The target was a bacterial DUF6924 domain-containing protein: MSELPATHCVPVVRADFSDDQFWAQLKEEITSPTEEGFLANVEFVEDRTLEGLEEAVIVAGFPRAYPYHYRHPVLFVVDSVTVSSAERPLLVVNLNEWDPSRPFRAVPRQVQSIENNLSIANMDFFEFARSVDADGVFRGF

The starting minibinder was: MSEEERFRAKRRARLERLKALVLIGLAGADNPEALKPYGIARPSPAKLERSLRRIERQIEEVSR

Modelled complex:
């Protein structure tokens, strides 16, 4: 696996390459602007060497330090569960060392809210993780 | 433009977008329904004020 580049926005990582049309449609949904034109601050990472890798391995592939003491608070993974499930739940991975929360699933329409609130530190990862539905999927508050 | 200059410019642009979002959250903290289109849930003025100071410091650092 090649070292992954520093990203300027929160990474949404492609980890399943079985369906390019699915991927294109998912990217369109995630990046669709609101009427006010505001978006999730995300960046798509499409390195084929990531196919089928577990989130811990994917995380280890990104730079450990960014200039100016910057770190992304979260990473999203689009994997075989996302591709094979009707609601297309992305894996949401905590990148803050102080939060022990395990990854959770979130529907694509929630990517903007998760990214925005974590990036401005209005909420913490565990607040989303504890708000998942009974099936482990976050669909909103 | 050098690679470092491109990285700094993109980082500053993202920080400016985050600052705008924080300011929107602060302005609408007592009317959370107005914040839904921006994806801000459960506004916390204390957290947002701390975030504003951090983001402003980061903008200053990347602008040197």
């Amino acid at each position: 696996m090649s070292e992954l580049p520093a990203t300027h926005c929160v990474p949404v990582v492609r980890a399943d390459f079985s369906d390019d049309q699915f991927w294109a449609q998912l990217k369109e949904e995630i990046t669709s602007p609101t009427e006010e034109g505001f978006l999730a601050n995300v960046e798509f990472v499409e390195d084929r060497t990531l196919e089928g890798l577990e989130e811990a391995v994917i995380v280890a592939g990104f730079p450990r330090a960014y200039p100016y003491h910057y770190r992304h608070p979260v990473l999203f993974v689009v994997d075989s569960v996302t591709v094979s499930s009707a609601e297309r739940p992305l894996l949401v991975v905590n990148l803050n060392e102080w939060d022990p929360s395990r990854p959770f699933r979130a529907v694509p329409r929630q990517v903007q809210s998760i990214e925005n609130n974590l990036s401005i530190a209005n909420m913490d990862f565990f607040e989303f993780a504890r708000s998942v539905d009974a099936d482990g999927v976050f669909r909103g508050f | 433009m050098s690679e470092e200059e491109r990285f700094r410019a993109k980082r500053r642009a993202r920080l400016e977008r985050l600052k705008a979002l924080v300011l929107i959250g602060l302005a609408g903290a007592d009317n959370p329904e107005a914040l839904k289109p921006y994806g801000i849930a459960r506004p916390s003025p204390a957290k947002l004020e701390r975030s504003l100071r951090r983001i402003e410091r980061q903008i200053e650092e990347v602008s040197r």

All structures and binding outcomes here were predicted by computation, not measured.

The first candidate changed binder phenylalanine 7 to aspartate, and the predicted interaction was preserved. In helix 1, Phe7 had rested against target His8 and Pro67. Aspartate gave up Pro67 but hydrogen-bonded to His8, perhaps offsetting that loss and the polar links dropped by binder Arg8 and Arg14. The starting sequence remained the working design.

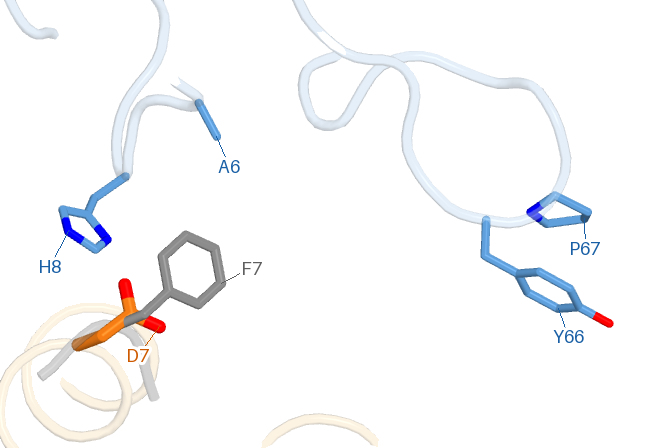
Phenylalanine 7 to aspartate, with the old side chain gray, the new one orange, and target Ala6, His8, Tyr66 and Pro67 blue. Here and below, any dashes link polar atoms that lie close in one sampled model; the text counts only contacts that most of the models share.

For phenylalanine 7 to tyrosine with tyrosine 38 to phenylalanine, predicted binding was flat. Tyr7 additionally reached target Tyr68. In helix 2, position 38 still lay against target Glu36 and Phe38, suggesting its hydroxyl mattered little. Neither edit was kept.

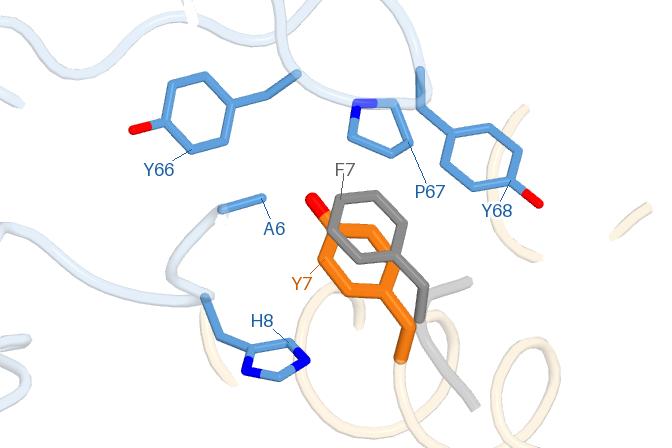
Phenylalanine 7 to tyrosine, beside target His8, Pro67 and Tyr68.

Once phenylalanine 7 went to tryptophan and arginine 11 to phenylalanine, the binder was expected to grip more tightly. Trp7 spread across target Thr7, His8, Pro67 and Tyr68 and hydrogen-bonded to the Ala6 backbone. Phe11 kept arginine's contact with target Tyr70 and added His8 and Tyr68. Broad rings probably suited these ring-rich loops, though neither edit could be credited alone. Both entered the working design.

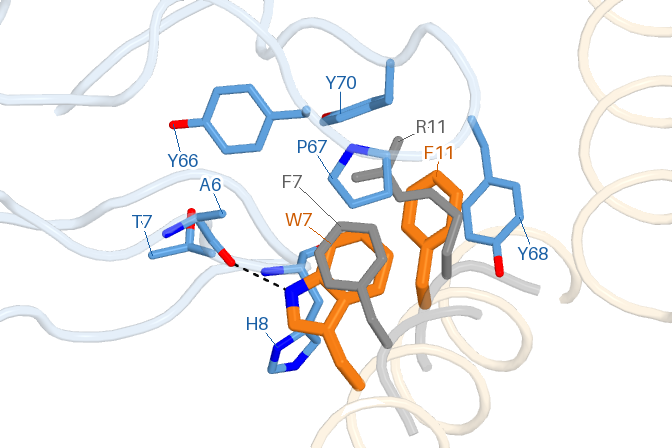
Phenylalanine 7 to tryptophan and arginine 11 to phenylalanine, with target Ala6, His8, Tyr68 and Tyr70.

Predicted affinity after leucine 21 to methionine and lysine 47 to phenylalanine was sharply reduced. Leu21 had nestled against target Phe38 and Asn116, while Lys47 in helix 3 formed salt bridges with target Asp124 and Glu127. Phenylalanine could not pair with those acids, but no reliable complex emerged to confirm the cause. Both edits were dropped.

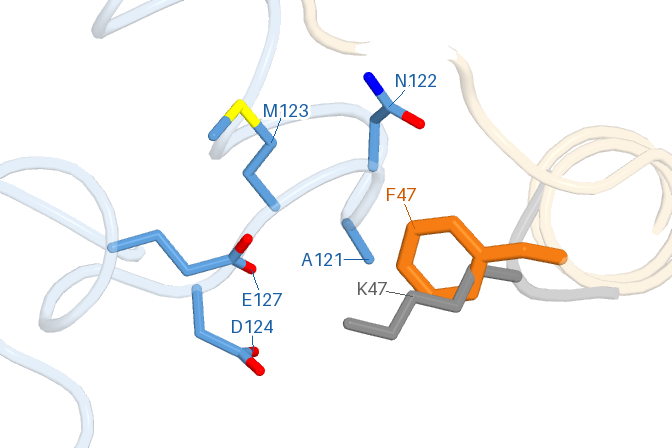
Lysine 47 to phenylalanine, near target Asp124 and Glu127.

In the candidate with arginine 17 to lysine and leucine 18 to histidine, the modelled interaction held steady. Lys17 lost the hydrogen bond to target Asn41, while His18 bonded to Asn41 and Glu115. Binder Arg14 lost its links to target Glu115 and Ser119, so the polar contacts seemed merely redistributed. The working design stood.

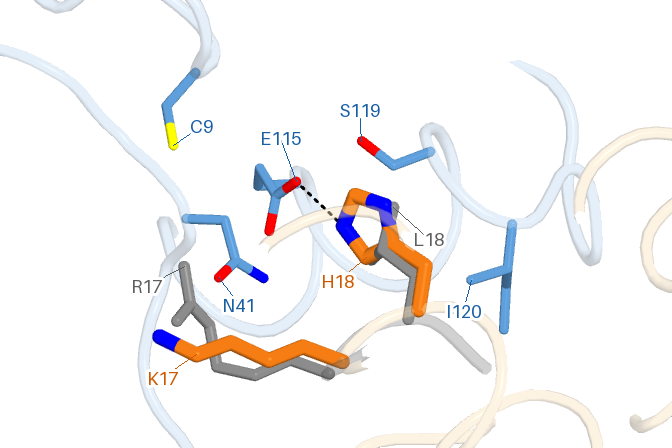
Leucine 18 to histidine and arginine 17 to lysine, with target Asn41, Glu115 and Ser119.

The computed call for lysine 10 to leucine with glutamate 61 to glutamine was that binding went up. Leu10 leaned on target His8 as lysine had, and Gln61, like glutamate, only grazed target Tyr68. Binder Phe11 actually lost its hold on that tyrosine, so the contacts did not explain the gain. Both edits were carried forward.

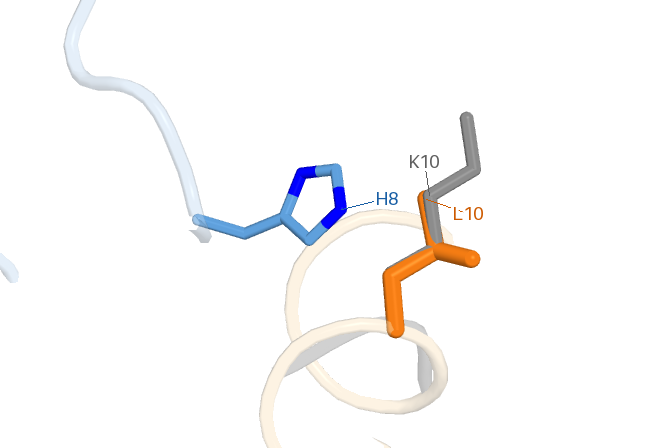
Lysine 10 to leucine, beside target His8.

With leucine 21 changed to tryptophan and isoleucine 40 to leucine, the predicted grip was far looser. Trp21 met the same target residues as before, Phe38, Asn116 and Ile120, and position 40 stayed peripheral. Binder Ala41 lost its backbone hydrogen bond to target Asn122, hinting that either edit might have displaced the loop. Neither was retained.

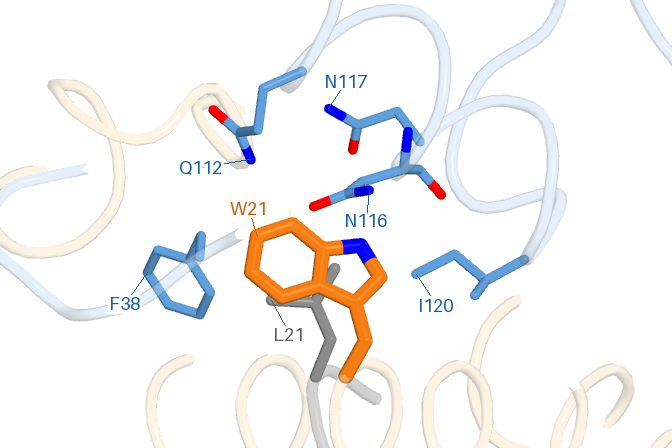
Leucine 21 to tryptophan, among target Phe38, Asn116 and Ile120.

After leucine 10 to phenylalanine and isoleucine 24 to leucine, computed affinity fell steeply. The original side chains had touched target His8 and Phe38, respectively. This candidate could not be placed reliably on the target, leaving the cause unclear, and it was set aside.

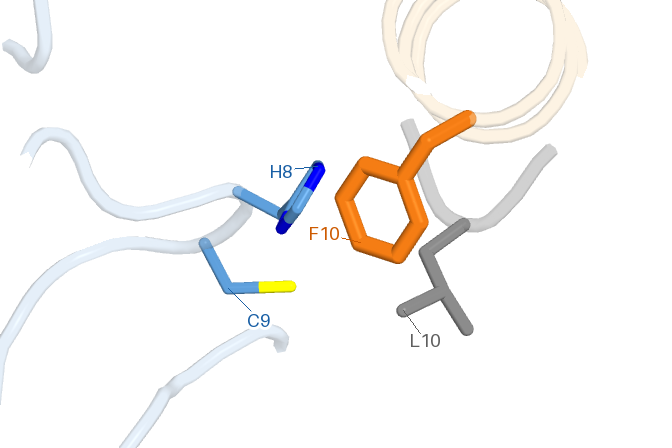
Leucine 10 to phenylalanine, near target His8 and Cys9.

In the glycine 39 to alanine and isoleucine 55 to histidine candidate, the predicted interaction was greatly weakened. The backbone of Gly39, in the binder's loop, had hydrogen-bonded to target Ser113 and Asn117, while Ile55 had no consistent target partner. Alanine may have strained the loop, or histidine unsettled helix 3, but there was no trustworthy structure to check. Both were discarded.

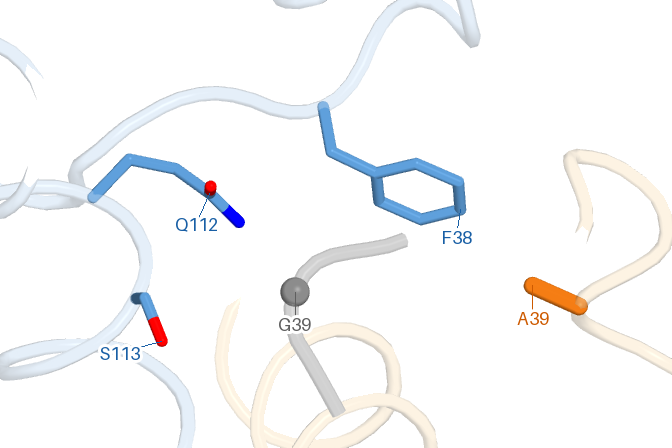
Glycine 39 to alanine, overlaid on the earlier design's pose, with target Phe38, Gln112 and Ser113.

For phenylalanine 11 to leucine with proline 37 to histidine, modelled binding was far down. Leu11 still reached target Tyr70 and added Tyr68, but His37 only brushed target Glu36, where proline had packed. Binder Trp7, Ile24 and Gly39 also lost contacts, suggesting a wider shift. The working design was unchanged.

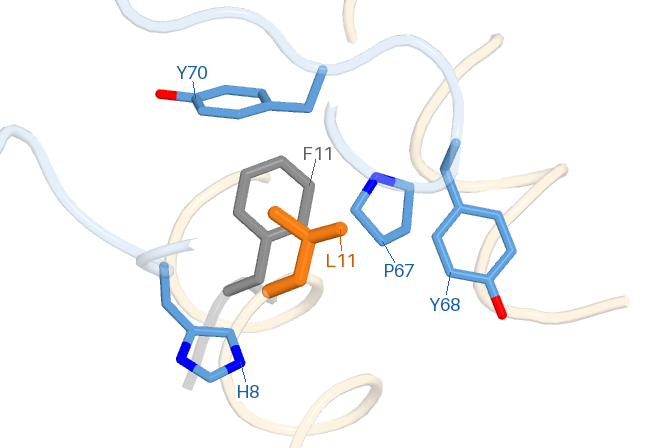
Phenylalanine 11 to leucine, with target His8, Tyr68 and Tyr70.

Once alanine 41 was changed to phenylalanine, the binder was predicted to hold on more tightly. Alanine had touched target Phe141, whereas the ring also reached Ser113, Met123 and Phe128. Its backbone kept the hydrogen bond to target Asn122 and added one to Asn117. This lone edit probably helped by filling a largely hydrophobic pocket, and it joined the working design.

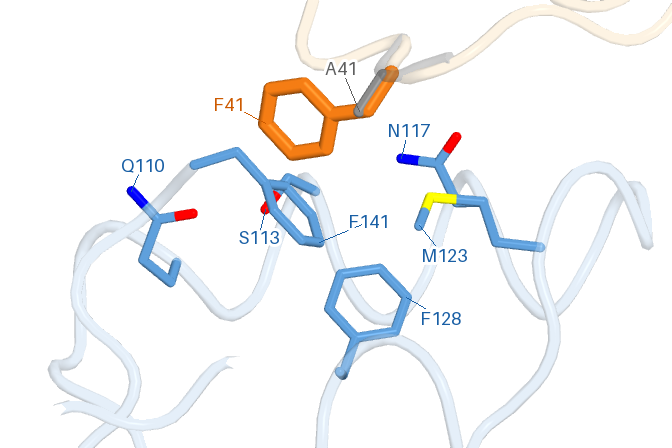
Alanine 41 to phenylalanine, among target Ser113, Met123, Phe128 and Phe141.

Expected affinity after isoleucine 40 to tyrosine and lysine 47 to phenylalanine was greatly reduced. No dependable binding arrangement was found. Ile40 had only skimmed target Asn117 and Asn122, while replacing Lys47 again removed the charge facing target Asp124 and Glu127. That made it a recurring suspect, though never an isolated one. The pair was rejected.

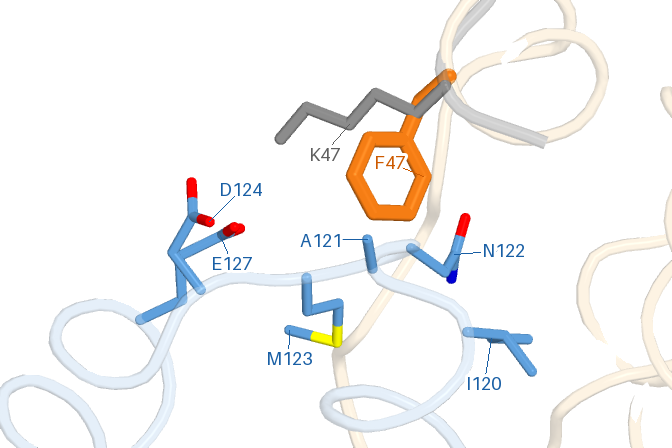
Lysine 47 to phenylalanine, overlaid on the earlier design's pose, with target Asp124 and Glu127.

In the candidate with tryptophan 7 to glutamate and arginine 14 to histidine, the computed interaction was weakened. Of tryptophan's broad footprint, Glu7 retained only target His8. His14 stayed against target Cys9, Asn41 and Tyr70 but lacked arginine's bonds to His8, Glu115 and Ser119. Either loss could have contributed, and neither edit was kept.

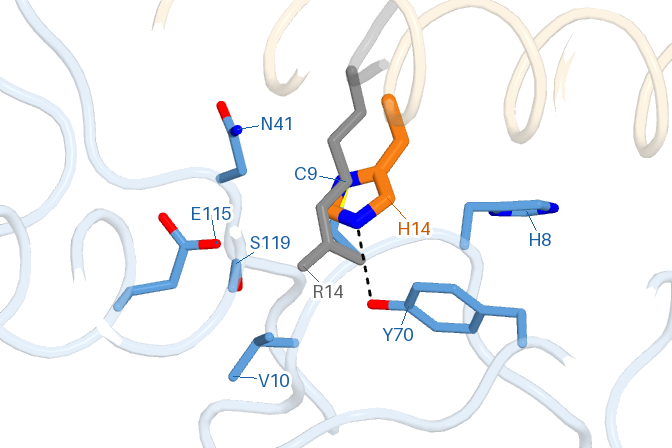
Arginine 14 to histidine, with target Cys9, Asn41, Tyr70 and Glu115.

The call for phenylalanine 11 to leucine with leucine 21 to methionine was that predicted binding dropped sharply. Leu11 traded target Tyr70 for Tyr68, while Met21 kept leucine's partners. Binder Arg14 and Arg42 lost contacts with target His8 and Met123, respectively, but such modest changes hardly explained so large a fall. The working design stayed.

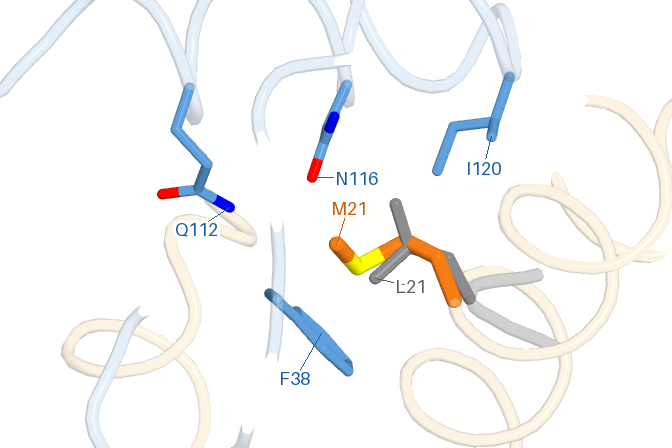
Leucine 21 to methionine, among target Phe38, Asn116 and Ile120.

Once arginine 14 went to phenylalanine and isoleucine 24 to valine, the modelled grip tightened. Phe14 lay against target Cys9, Asn41 and Tyr70, giving up arginine's hydrogen bonds and its salt bridge to Glu115. The shorter Val24 drew back from target Phe38, while binder Gln58 and Gln61 engaged target Tyr68. Aromatic packing may have outweighed the lost polar bonds, though valine's share was unknown. Both edits were adopted.

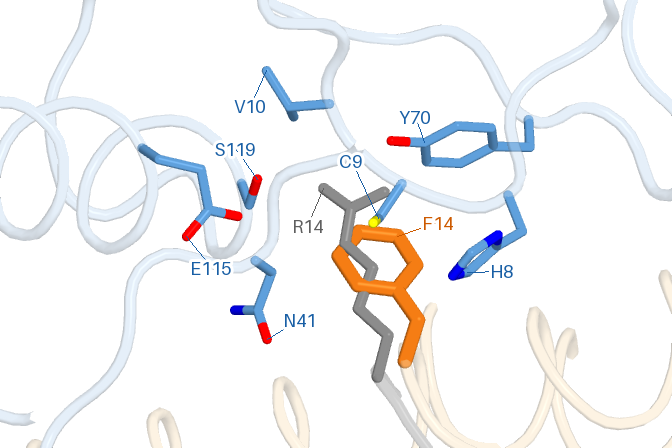
Arginine 14 to phenylalanine, with target Cys9, Asn41, Tyr70 and Glu115.

Predicted affinity after leucine 10 to methionine and arginine 54 to lysine was essentially unchanged. Met10 kept the contact with target His8, while Lys54 lost arginine's hydrogen bond to the target's Ser119 backbone. Extra packing by binder Trp7 and Phe14 may have compensated. Neither edit was carried forward.

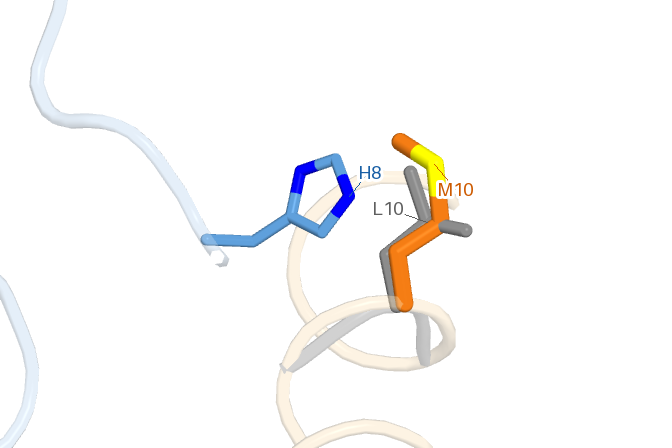
Leucine 10 to methionine, beside target His8.

With phenylalanine 11 to isoleucine and proline 43 to arginine, the modelled interaction was much weaker. Ile11 kept target His8 but lost Tyr68 and Tyr70, and Arg43 found no lasting partner where proline had grazed target Asn122. Binder Trp7 and Phe41 also lost hydrogen bonds. The missing ring or a less rigid loop could have been responsible, and both edits were dropped.

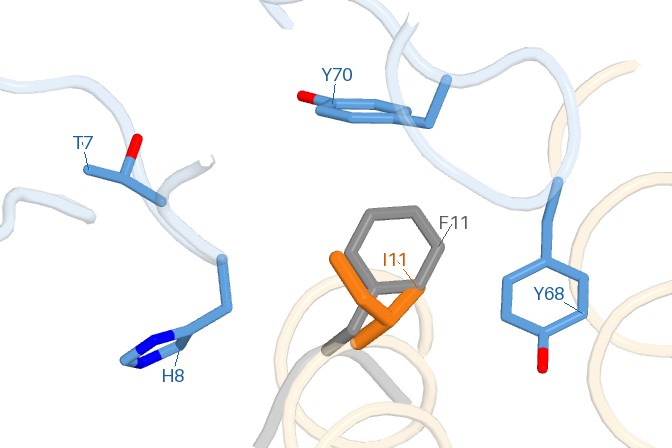
Phenylalanine 11 to isoleucine, with target His8, Tyr68 and Tyr70.

For phenylalanine 41 to leucine with arginine 54 to leucine, computed binding was down. Leu41 kept the backbone hydrogen bonds but no longer reached target Ser113 or Phe128, and Leu54 lost the bond to target Ser119. A less well filled pocket was a plausible cause, though the edits were not separated. Neither was kept.

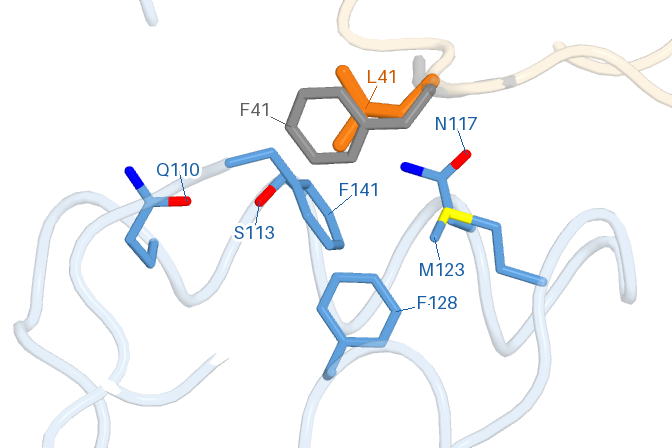
Phenylalanine 41 to leucine, among target Ser113, Met123, Phe128 and Phe141.

The best design overall carried Trp7, Leu10, Phe11, Phe14, Val24, Phe41 and Gln61. It had a confidently modelled interface and was predicted to bind far better than the start.

Its sequence was: MSEEERWRALFRAFLERLKALVLVGLAGADNPEALKPYGIFRPSPAKLERSLRRIERQIEQVSR

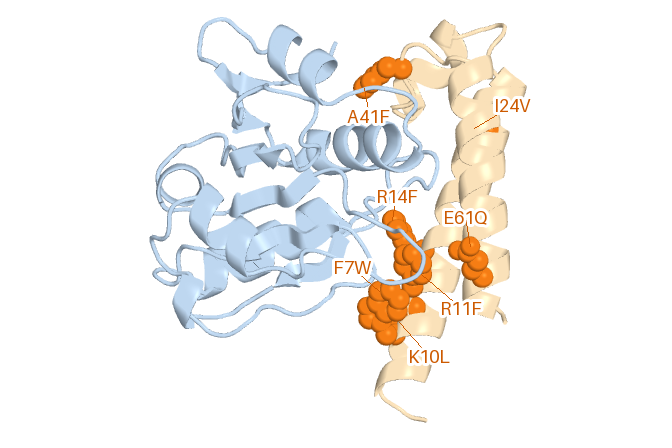
The final complex, with the target pale blue, the binder pale orange, and side chains that differ from the start as orange spheres.

The predictions favored an aromatic face on binder helix 1, with tryptophan at 7 and phenylalanine at 11 and 14 covering the target loops around His8, Tyr68 and Tyr70. Beside them, position 10 accepted leucine or methionine. The clearest single gain was phenylalanine at binder position 41, against target Met123, Phe128 and Phe141. The favored design also kept aliphatic side chains at 18, 21, 22 and 48 around target Ile120, a ring at 38 against target Glu36 and Phe38, loop backbone bonds to target Asn117 and Asn122, and a positive charge at 47 facing target Asp124.

The predictions disfavored candidates that swapped Phe11 or Phe41 for aliphatic residues, put glutamate in place of Trp7, exchanged Leu21 for methionine or tryptophan, or replaced Lys47 with phenylalanine. The same went for altering Pro37, Gly39, Ile40 or Pro43 in and beside the binder's loop. All these cautions came from paired edits, so they marked likely sensitive positions without proving any one responsible.